Mutating a minibinder against MshC

The target was the MSHA biogenesis protein MshC from Shewanellaceae.

Target sequence: MVLLGILAVTALPRFIGTSSFSAYSVRSEFISALRQLQQQALSNTDQCYRMNVTQAGYQAEVSASCDTTYQALNPLSLSTSRIEWPNGTQVQFASSGAESFVLNFDRQGITQACNGRCINIIAGDSVGIDISAEGYIY

Starting minibinder: KIIIIIIIIIIFIIFTFFFFTKKKKKMKKRLERLEKFLEELERELAEAAKRRRPRRRRLLRRQVRLQREELQELRSLQRQQEREQAELIEAIIK

Structure prediction before any mutation:
């Protein structure tokens, strides 16, 4: 019993601490996907590009007619175009707190949805993604 | 009574190893996706340089630099986490 108590006290904080690392890793992946989508919008100005975010994950989308009909974009040629949030991760639009939202990038690589803090990622700790008026994603 | 304590210890060790292995596998997949995104950004930068598009080239240079730095930071954090987990496993065995 004493040995188990000692192990629990020493091991449990290390497992909890690794959850904090998870928010940064999710941010790194999602910000990379946003940057790639932005480059698609800059390269193909005749099409409309958006990031569709839900509670389950995110998916890059494209519309050739720039209307309500969007098709899934799979720039990495993965088995699925949707990438899921890890368990215990909440991704929110910073201004509204919504977990379902859309980020459109225009042909200049700029989004009108936010200026400054745009996205909060919460998974044990909290990190954010900022998008400037000039289109820099950081 | 002693047998029950040994069984609980074995179950705890198995659970810890399984949890560690699952986390490591998830991180490897995430790093692979990040590397692919970086490769695509670098390719786009080369295309922008070829086509002499200075605004796109400046944006891409900054984005690629930021992405390389973030990937290097994530790799270093992964190595630190692996060292900490290895130290924990070593402490349990002793």
């Amino acid at each position: 019993m004493v040995l188990l108590g000692i192990l629990a006290v020493t091991a449990l904080p290390r497992f909890i601490g690794t959850s904090s690392f998870s928010a940064y890793s999710v941010r790194s992946e999602f910000i990379s996907a946003l940057r790639q989508l932005q480059q698609q919008a800059l390269s193909n100005t005749d099409q409309c590009y958006r990031m569709n975010v839900t509670q389950a994950g995110y998916q890059a989308e494209v519309s050739a007619s720039c209307d309500t009909t969007y098709q899934a974009l799979n720039p990495l040629s993965l088995s699925t175009s949707r990438i899921e949030w890890p368990n215990g991760t909440q991704v929110q639009f910073a201004s509204s707190g919504a977990e379902s939202f859309v980020l459109n990038f225009d042909r200049q690589g700029i989004t009108q949805a936010c200026n400054g803090r745009c996205i909060n990622i919460i998974a044990g700790d909290s990190v954010g993604i900022d998008i400037s008026a000039e289109g820099y994603i950081y | 009574k002693i047998i029950i304590i040994i069984i609980i210890i074995i179950i705890f060790i198995i659970f810890t190893f399984f949890f560690f292995t699952k986390k490591k596998k998830k991180m490897k997949k995430r790093l692979e996706r990040l590397e692919k995104f970086l490769e695509e950004l670098e390719r786009e930068l080369a295309e922008a340089a070829k086509r002499r598009r200075p605004r796109r080239r400046r944006l891409l240079r900054r984005q690629v630099r930021l992405q390389r730095e973030e990937l290097q930071e994530l790799r270093s954090l992964q190595r630190q986490q692996e060292r900490e987990q290895a130290e924990l496993i070593e402490a349990i065995i002793k």

All structures and binding outcomes described here were computed, not measured.

The first step combined L41F and Q67E. Binder Leu41 lay against target Arg35, while binder Gln67 hydrogen-bonded to Ser32 and Arg35. As modeled, the pair left binding about the same. Phe41 also reached target Gln36, and Glu67 formed a salt bridge with Arg35, perhaps only trading one polar bond for another. The starting design remained the parent, the basis for further mutations.

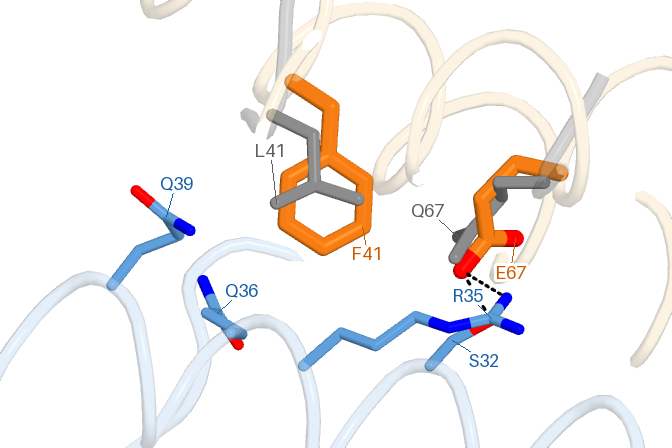
L41F and Q67E near target Ser32, Arg35, Gln36 and Gln39, with old side chains gray, new ones orange and target residues blue. These views use one predicted model apiece and draw its polar contacts as dashes; the text goes by what most predictions agree on, which may be fewer bonds.

Step 2 made I9V and E87R. Ile9 touched target Leu4, and Glu87 grazed target Arg14. On this prediction, binding would be essentially no different, and neither mutation was kept. Neither new residue held a steady contact, suggesting that these outlying positions contributed little.

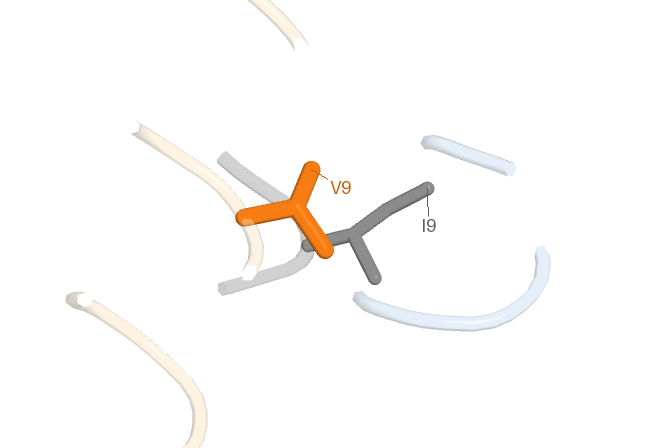
I9V, with the old binder overlaid on the new pose and no target residue near enough to draw.

Consider next R55Y and L74G. In the second helix, Arg55 hydrogen-bonded to the backbone of target Gln108, and Leu74 rested on target Phe21, Tyr24 and Ser25. The pair hurt predicted binding severely and was dropped. The binder could not be placed reliably. Glycine strips away packing and destabilizes helices, a plausible cause, although Tyr55 may have contributed.

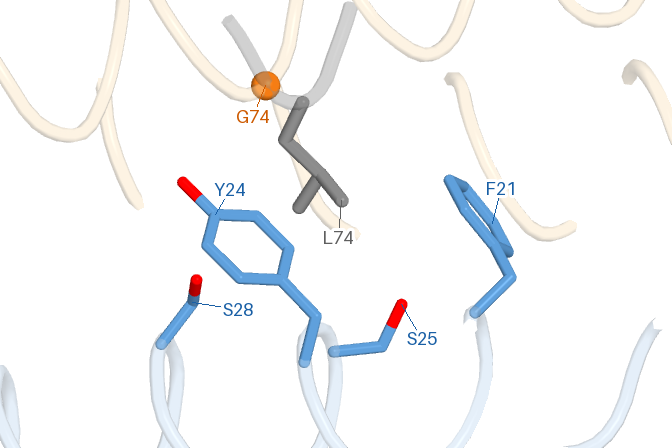
L74G beside target Phe21, Tyr24, Ser25 and Ser28.

Step 4 modeled L60S and Q63G. Leu60 touched target Gln39, and Gln63 hydrogen-bonded to target Arg35 and Gln38. The mutations appeared to impair binding and were discarded. The pose was uncertain, but shrinking side chains on neighboring helical turns probably removed both packing and polar bonds.

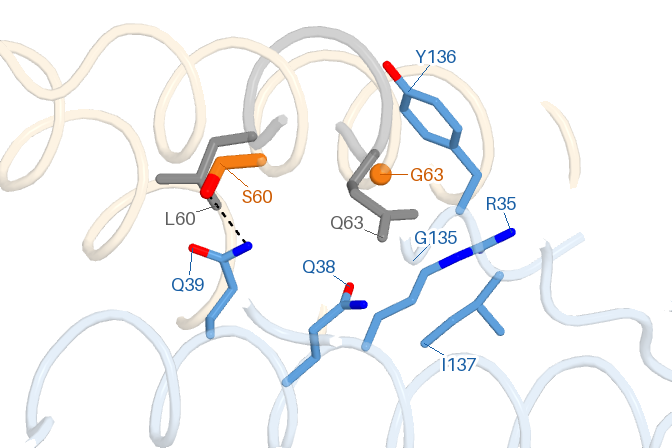
Q63G and L60S near target Arg35, Gln38, Gln39 and Tyr136.

Step 5 paired R33M with E70Y. Arg33, in the first helix, formed a salt bridge with target Glu29 and lay against Leu76 and Leu78 in a target loop. Glu70 formed salt bridges with target Arg27 and Arg35. Binding was predicted to be much weaker, so the parent stood. No dependable pose emerged. Each mutation removed a charge that complemented the target, and either loss could have been responsible.

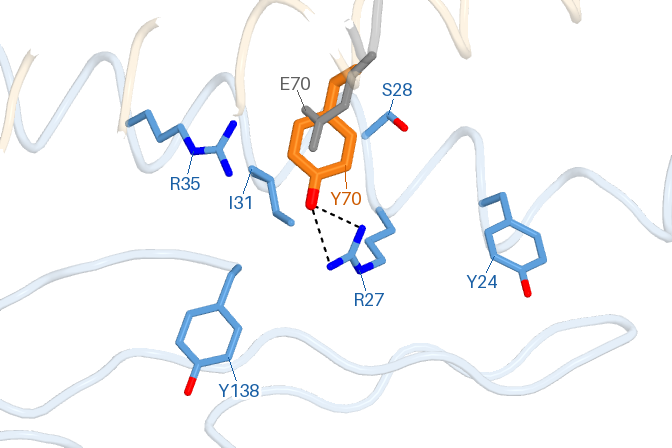
E70Y among target Tyr24, Arg27, Ile31 and Arg35.

Now take L60Y and L77F. Leu60 contacted target Gln39, and Leu77 sat against the rings of target Phe21 and Tyr24. Together they scarcely changed predicted binding and were not retained. Tyr60 kept Gln39 and reached target Leu42, whereas Phe77 had no stable contact. A gain at one site may have offset a loss at the other.

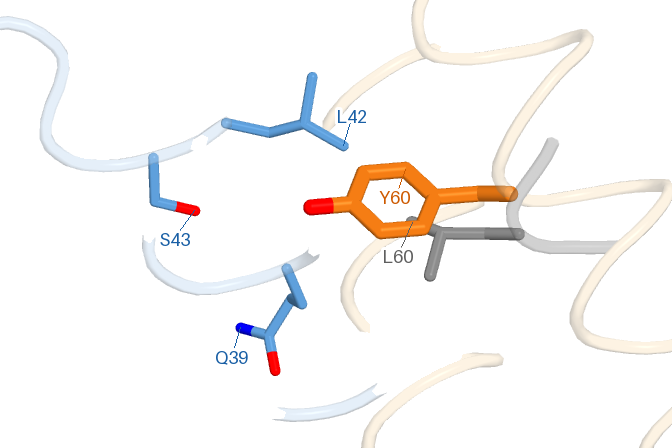
L60Y beside target Gln39, Leu42 and Ser43.

Step 7 introduced K23S and L34T into the first helix. Lys23 hydrogen-bonded to target Thr18, and Leu34 leaned on target Ser28 and Glu29. In the model, the pair weakened binding and was set aside. Its placement was unreliable. The Lys23 bond had vanished harmlessly in step 2, so suspicion fell more on Thr34, which is shorter than leucine and less suited to a helix.

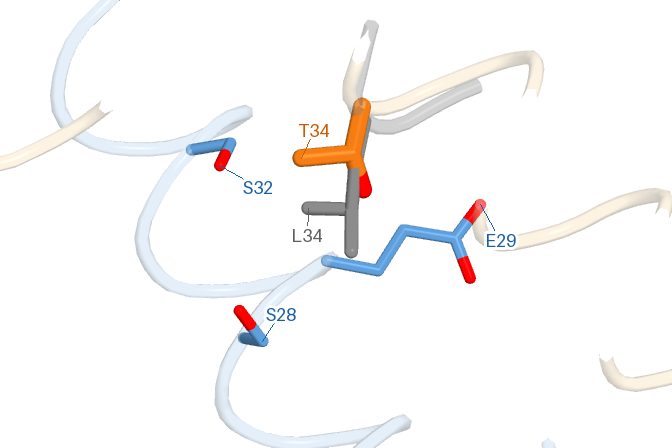
L34T near target Ser28, Glu29 and Ser32.

Step 8 made L59M and E70A. Leu59 rested on Tyr136 in a target strand, and Glu70 paired with target Arg27 and Arg35. On this prediction, binding would be far weaker, and the variant was rejected. It gave no trustworthy pose. Since methionine is a fairly conservative replacement for leucine, the missing carboxylate seemed the likelier cause.

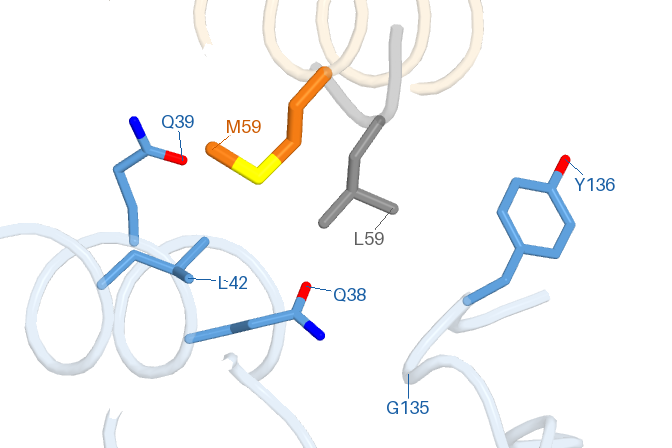
L59M near target Gln38, Leu42 and Tyr136.

Next came R33F and K36F. Both original residues touched target Leu76, and Arg33 also contacted Leu78 and Glu29. The mutations hurt predicted binding and were not carried forward. The model could not settle on a pose. Aromatic rings might seem suited to a leucine patch, but they are less adaptable than flexible chains, and Phe33 could not pair with Glu29.

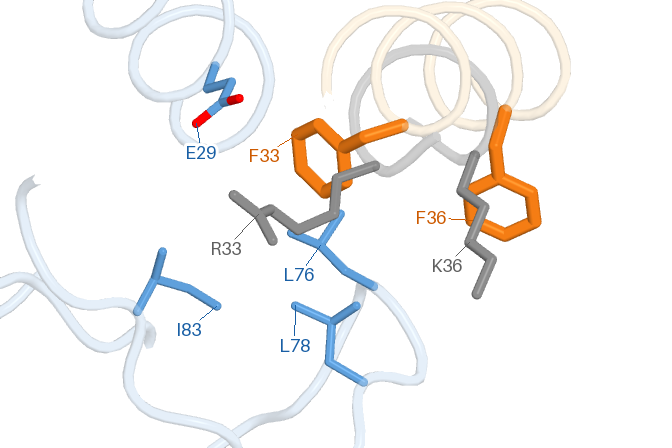
R33F and K36F near target Glu29, Leu76, Leu78 and Ile83.

Step 10 modeled Q63W and Q81I. Gln63 hydrogen-bonded to target Arg35 and Gln38, while Gln81 touched target Thr18 and Phe21. The pair appeared to impair binding, leaving the parent in place. No clear binding arrangement emerged. Tryptophan, like glycine earlier, lacks the amide of Gln63, suggesting a need for its hydrogen bonds, though neither mutation was tested alone.

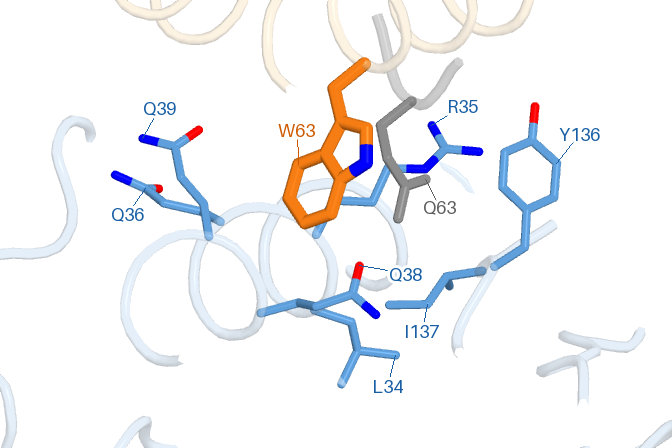
Q63W among target Arg35, Gln38, Gln39, Tyr136 and Ile137.

Step 11 combined R62M and E70W. Arg62 lay on target Tyr136, and Glu70 bridged target Arg27 and Arg35. Predicted binding was much weaker, and both mutations were dropped. The pose was again doubtful. Tyrosine, alanine and tryptophan at position 70 had all accompanied large losses, pointing to charge more than size, although each came with another mutation.

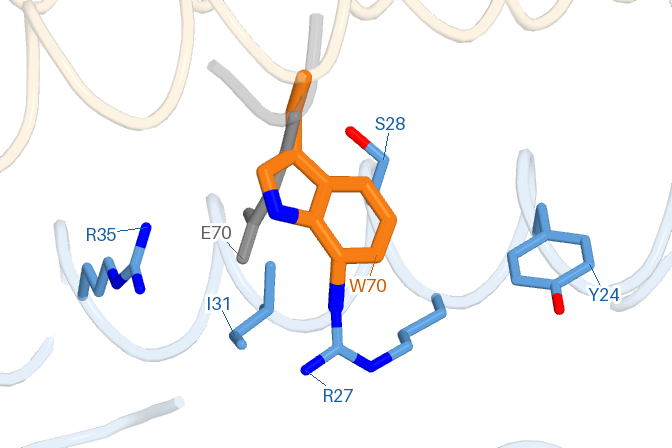
E70W near target Tyr24, Arg27, Ile31 and Arg35.

Turn now to L74H and K94Q. Leu74 contacted target Phe21, Tyr24 and Ser25, while the C-terminal Lys94 had no lasting contact. The pair helped predicted binding, and this design became the parent. His74 still lay against Phe21 and Ser25 but also hydrogen-bonded to Ser25, and the backbone of binder Glu70 gained a hydrogen bond to Tyr24. Gln94 stayed free of steady contacts. Histidine was thus the likelier contributor, its polar ring suiting a site with both aromatic and hydroxyl groups.

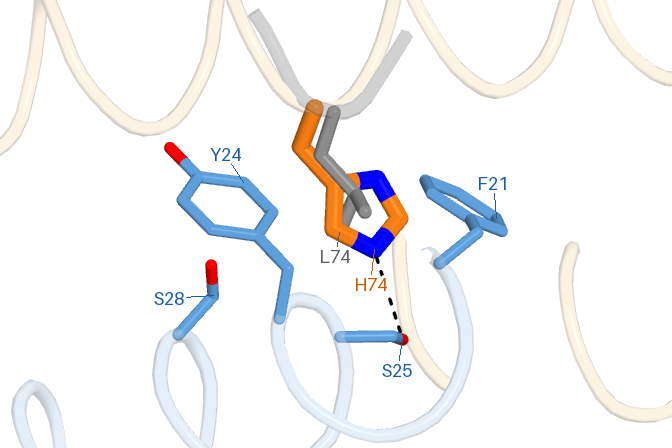
L74H beside target Phe21, Tyr24, Ser25 and Ser28.

Step 13 applied R33K and R62E to the new parent. Arg33 engaged target Glu29, Leu76 and Leu78, and Arg62 touched target Tyr136. As modeled, binding was greatly impaired, and the pair was discarded. Glu62 still touched Tyr136, but Lys33 held no steady contact, and binder Gln63 lost its bond to target Gln38. Positive charge alone seemed insufficient at position 33, though the charge reversal at 62 may also have mattered.

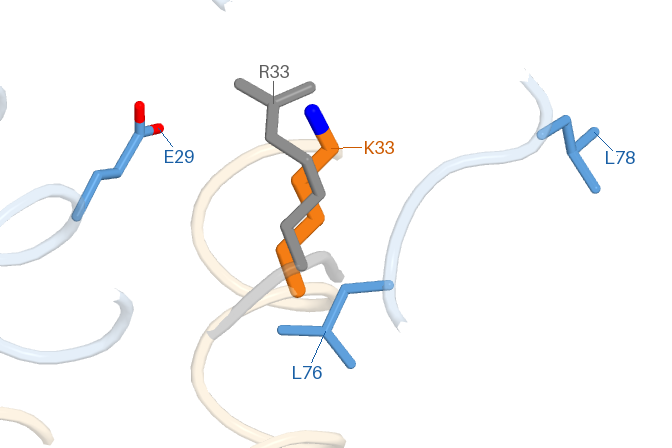
R33K near target Glu29, Leu76 and Leu78.

Step 14 paired R33K with L77H, replacing the arginine beside target Glu29 and the leucine on target Phe21 and Tyr24. On this prediction, binding would be far weaker, so the parent was unchanged. No reliable pose was found. A second large loss with Lys33 suggested that arginine's reach and broad guanidinium group mattered, although His77 could have shared the blame.

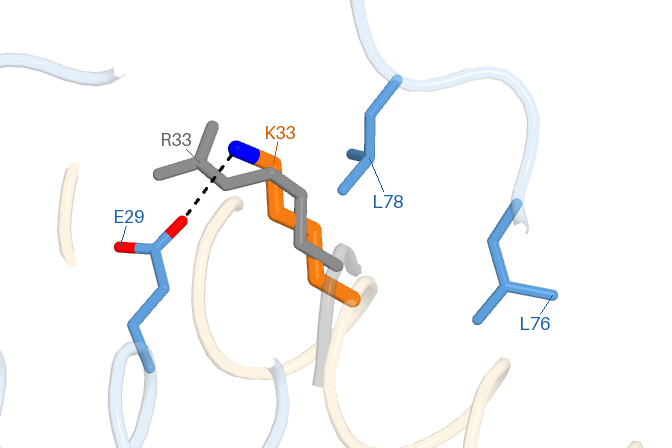
R33K, as made in step 14, with target Glu29, Leu76 and Leu78.

Consider F37T and L59Y. Phe37 spanned target Ser32, Ala33, Gln36 and Leu76, while Leu59 met target Tyr136. The pair sharply reduced predicted binding and was rejected. The binder's position was uncertain. Threonine probably could not cover the surface that phenylalanine had buried, and tyrosine may have crowded the strand.

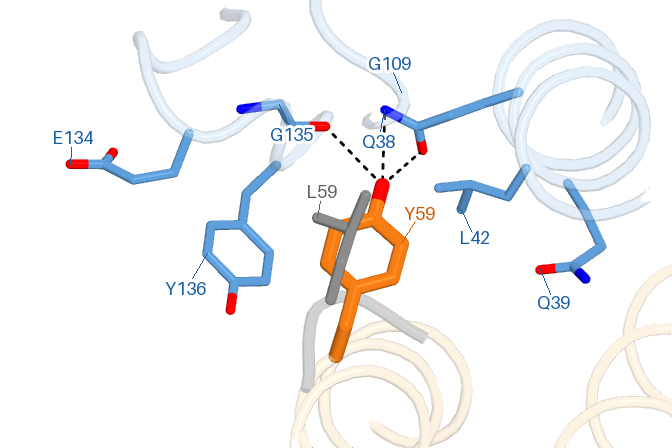
L59Y near target Gln38, Leu42, Gly135 and Tyr136.

Step 16 modeled E44T and L77F. In this parent, Glu44 only brushed target Gln39 and Ser43, and Leu77 touched target Phe21 and Tyr24. The mutations appeared to impair binding and were not kept. Thr44 packed against Gln39 and hydrogen-bonded to it, but Phe77 retained only Phe21, and binder His74 lost its bond to target Ser25. The larger ring may have disturbed the nearby histidine, which was absent when L77F was tolerated in step 6.

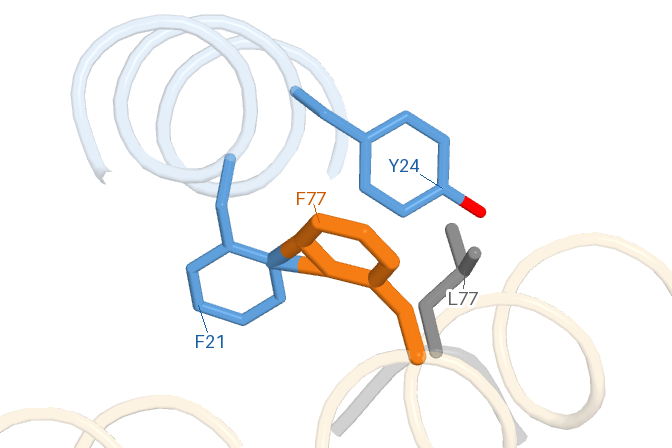
L77F beside target Phe21 and Tyr24.

Step 17 made K23F and L59T. Lys23 lightly touched target Phe15 and Thr18, and Leu59 rested on target Tyr136. Binding was predicted to be much weaker, and the parent was retained. No credible pose explained the loss. Every replacement of Leu59 had accompanied a large decline, hinting that leucine's shape mattered, but none had been isolated.

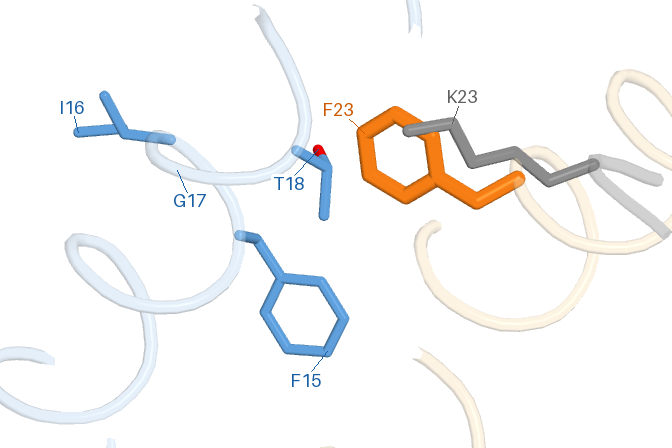
K23F near target Phe15, Ile16, Gly17 and Thr18.

Take next I5N and H74N. Ile5 touched target Met1, while His74 lay against target Phe21 and hydrogen-bonded to Ser25. The pair badly hurt predicted binding and was dropped. The complex could not be modeled with confidence. Asparagine can form hydrogen bonds but, like glycine, may have been too small to cover Phe21. Losing the hydrophobic Ile5 may also have counted.

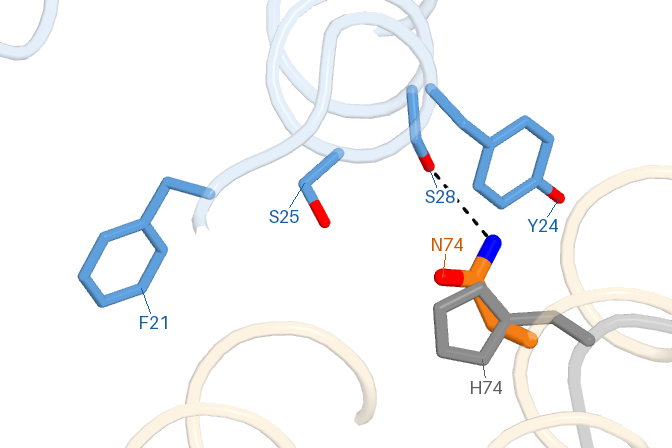
H74N beside target Phe21, Tyr24, Ser25 and Ser28.

Step 19 modeled E40Q and E44A, on adjacent turns of the first helix. Glu40 grazed target Gln36, and Glu44 made only glancing contact with target Gln39 and Ser43. The pair appeared to enhance binding greatly and was kept. Gln40 lay against Gln36 and hydrogen-bonded both to it and to the backbone of target Pro75, while Ala44 packed against Gln39. Binder Arg56 switched its hydrogen bond from target Ser43 to the backbone of Leu42, and binder Leu60 lost contact with Gln39. Neutral residues probably suited this uncharged, polar surface better than carboxylates, and glutamine can donate a hydrogen bond where charged glutamate cannot. The separate contributions remained unknown.

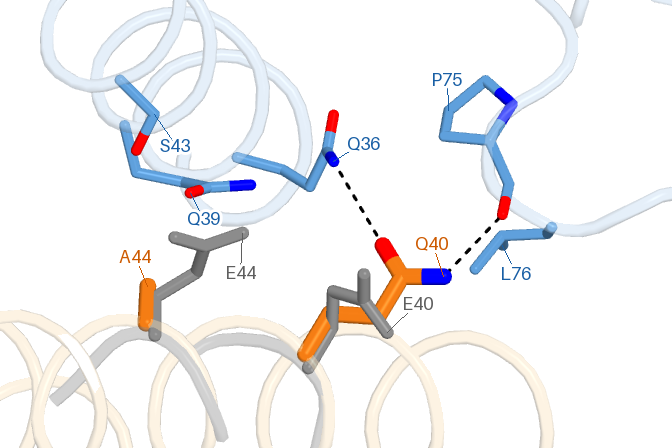
E40Q and E44A near target Gln36, Gln39, Ser43, Pro75 and Leu76.

This design was the best overall. It carried E40Q, E44A, L74H and K94Q, had a confidently modeled interface, and was predicted to bind far better than the starting design.

Final minibinder: KIIIIIIIIIIFIIFTFFFFTKKKKKMKKRLERLEKFLEQLERALAEAAKRRRPRRRRLLRRQVRLQREELQEHRSLQRQQEREQAELIEAIIQ

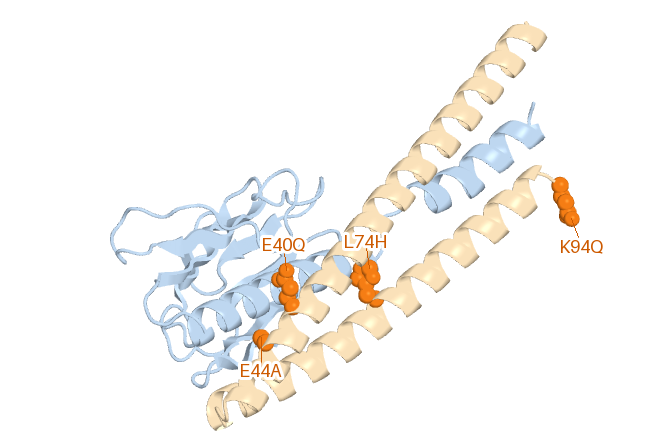
The whole final complex, with the target pale blue, the binder pale orange and side chains that differ from the start shown as orange spheres.

Because mutations came in pairs, the preferences at individual positions are inferences. The predictions favor complementary charges where the target is charged: binder Glu70 facing target Arg27 and Arg35, and binder Arg33 facing target Glu29 while lying along Leu76 and Leu78. They favor neutral residues around the target's glutamines, with binder Gln40 at Gln36, Ala44 at Gln39, and Gln63 bonding to Gln38 and Arg35. For packing, they favor binder Phe37 over target Ser32 and Ala33, Leu34 against Ser28 and Glu29, Leu59 on Tyr136, and Leu77 on Phe21 and Tyr24. At binder position 74, they favor histidine, which can both cover target Phe21 and bond to Ser25.

The predictions argue against neutralizing binder Glu70, replacing Arg33 even with lysine, shrinking the side chains at 34, 37 or 74, and putting glycine or tryptophan at 63. Extra aromatic bulk brought no predicted gain, whereas the largest improvement came from replacing poorly engaged glutamates with neutral side chains that met the target's surface.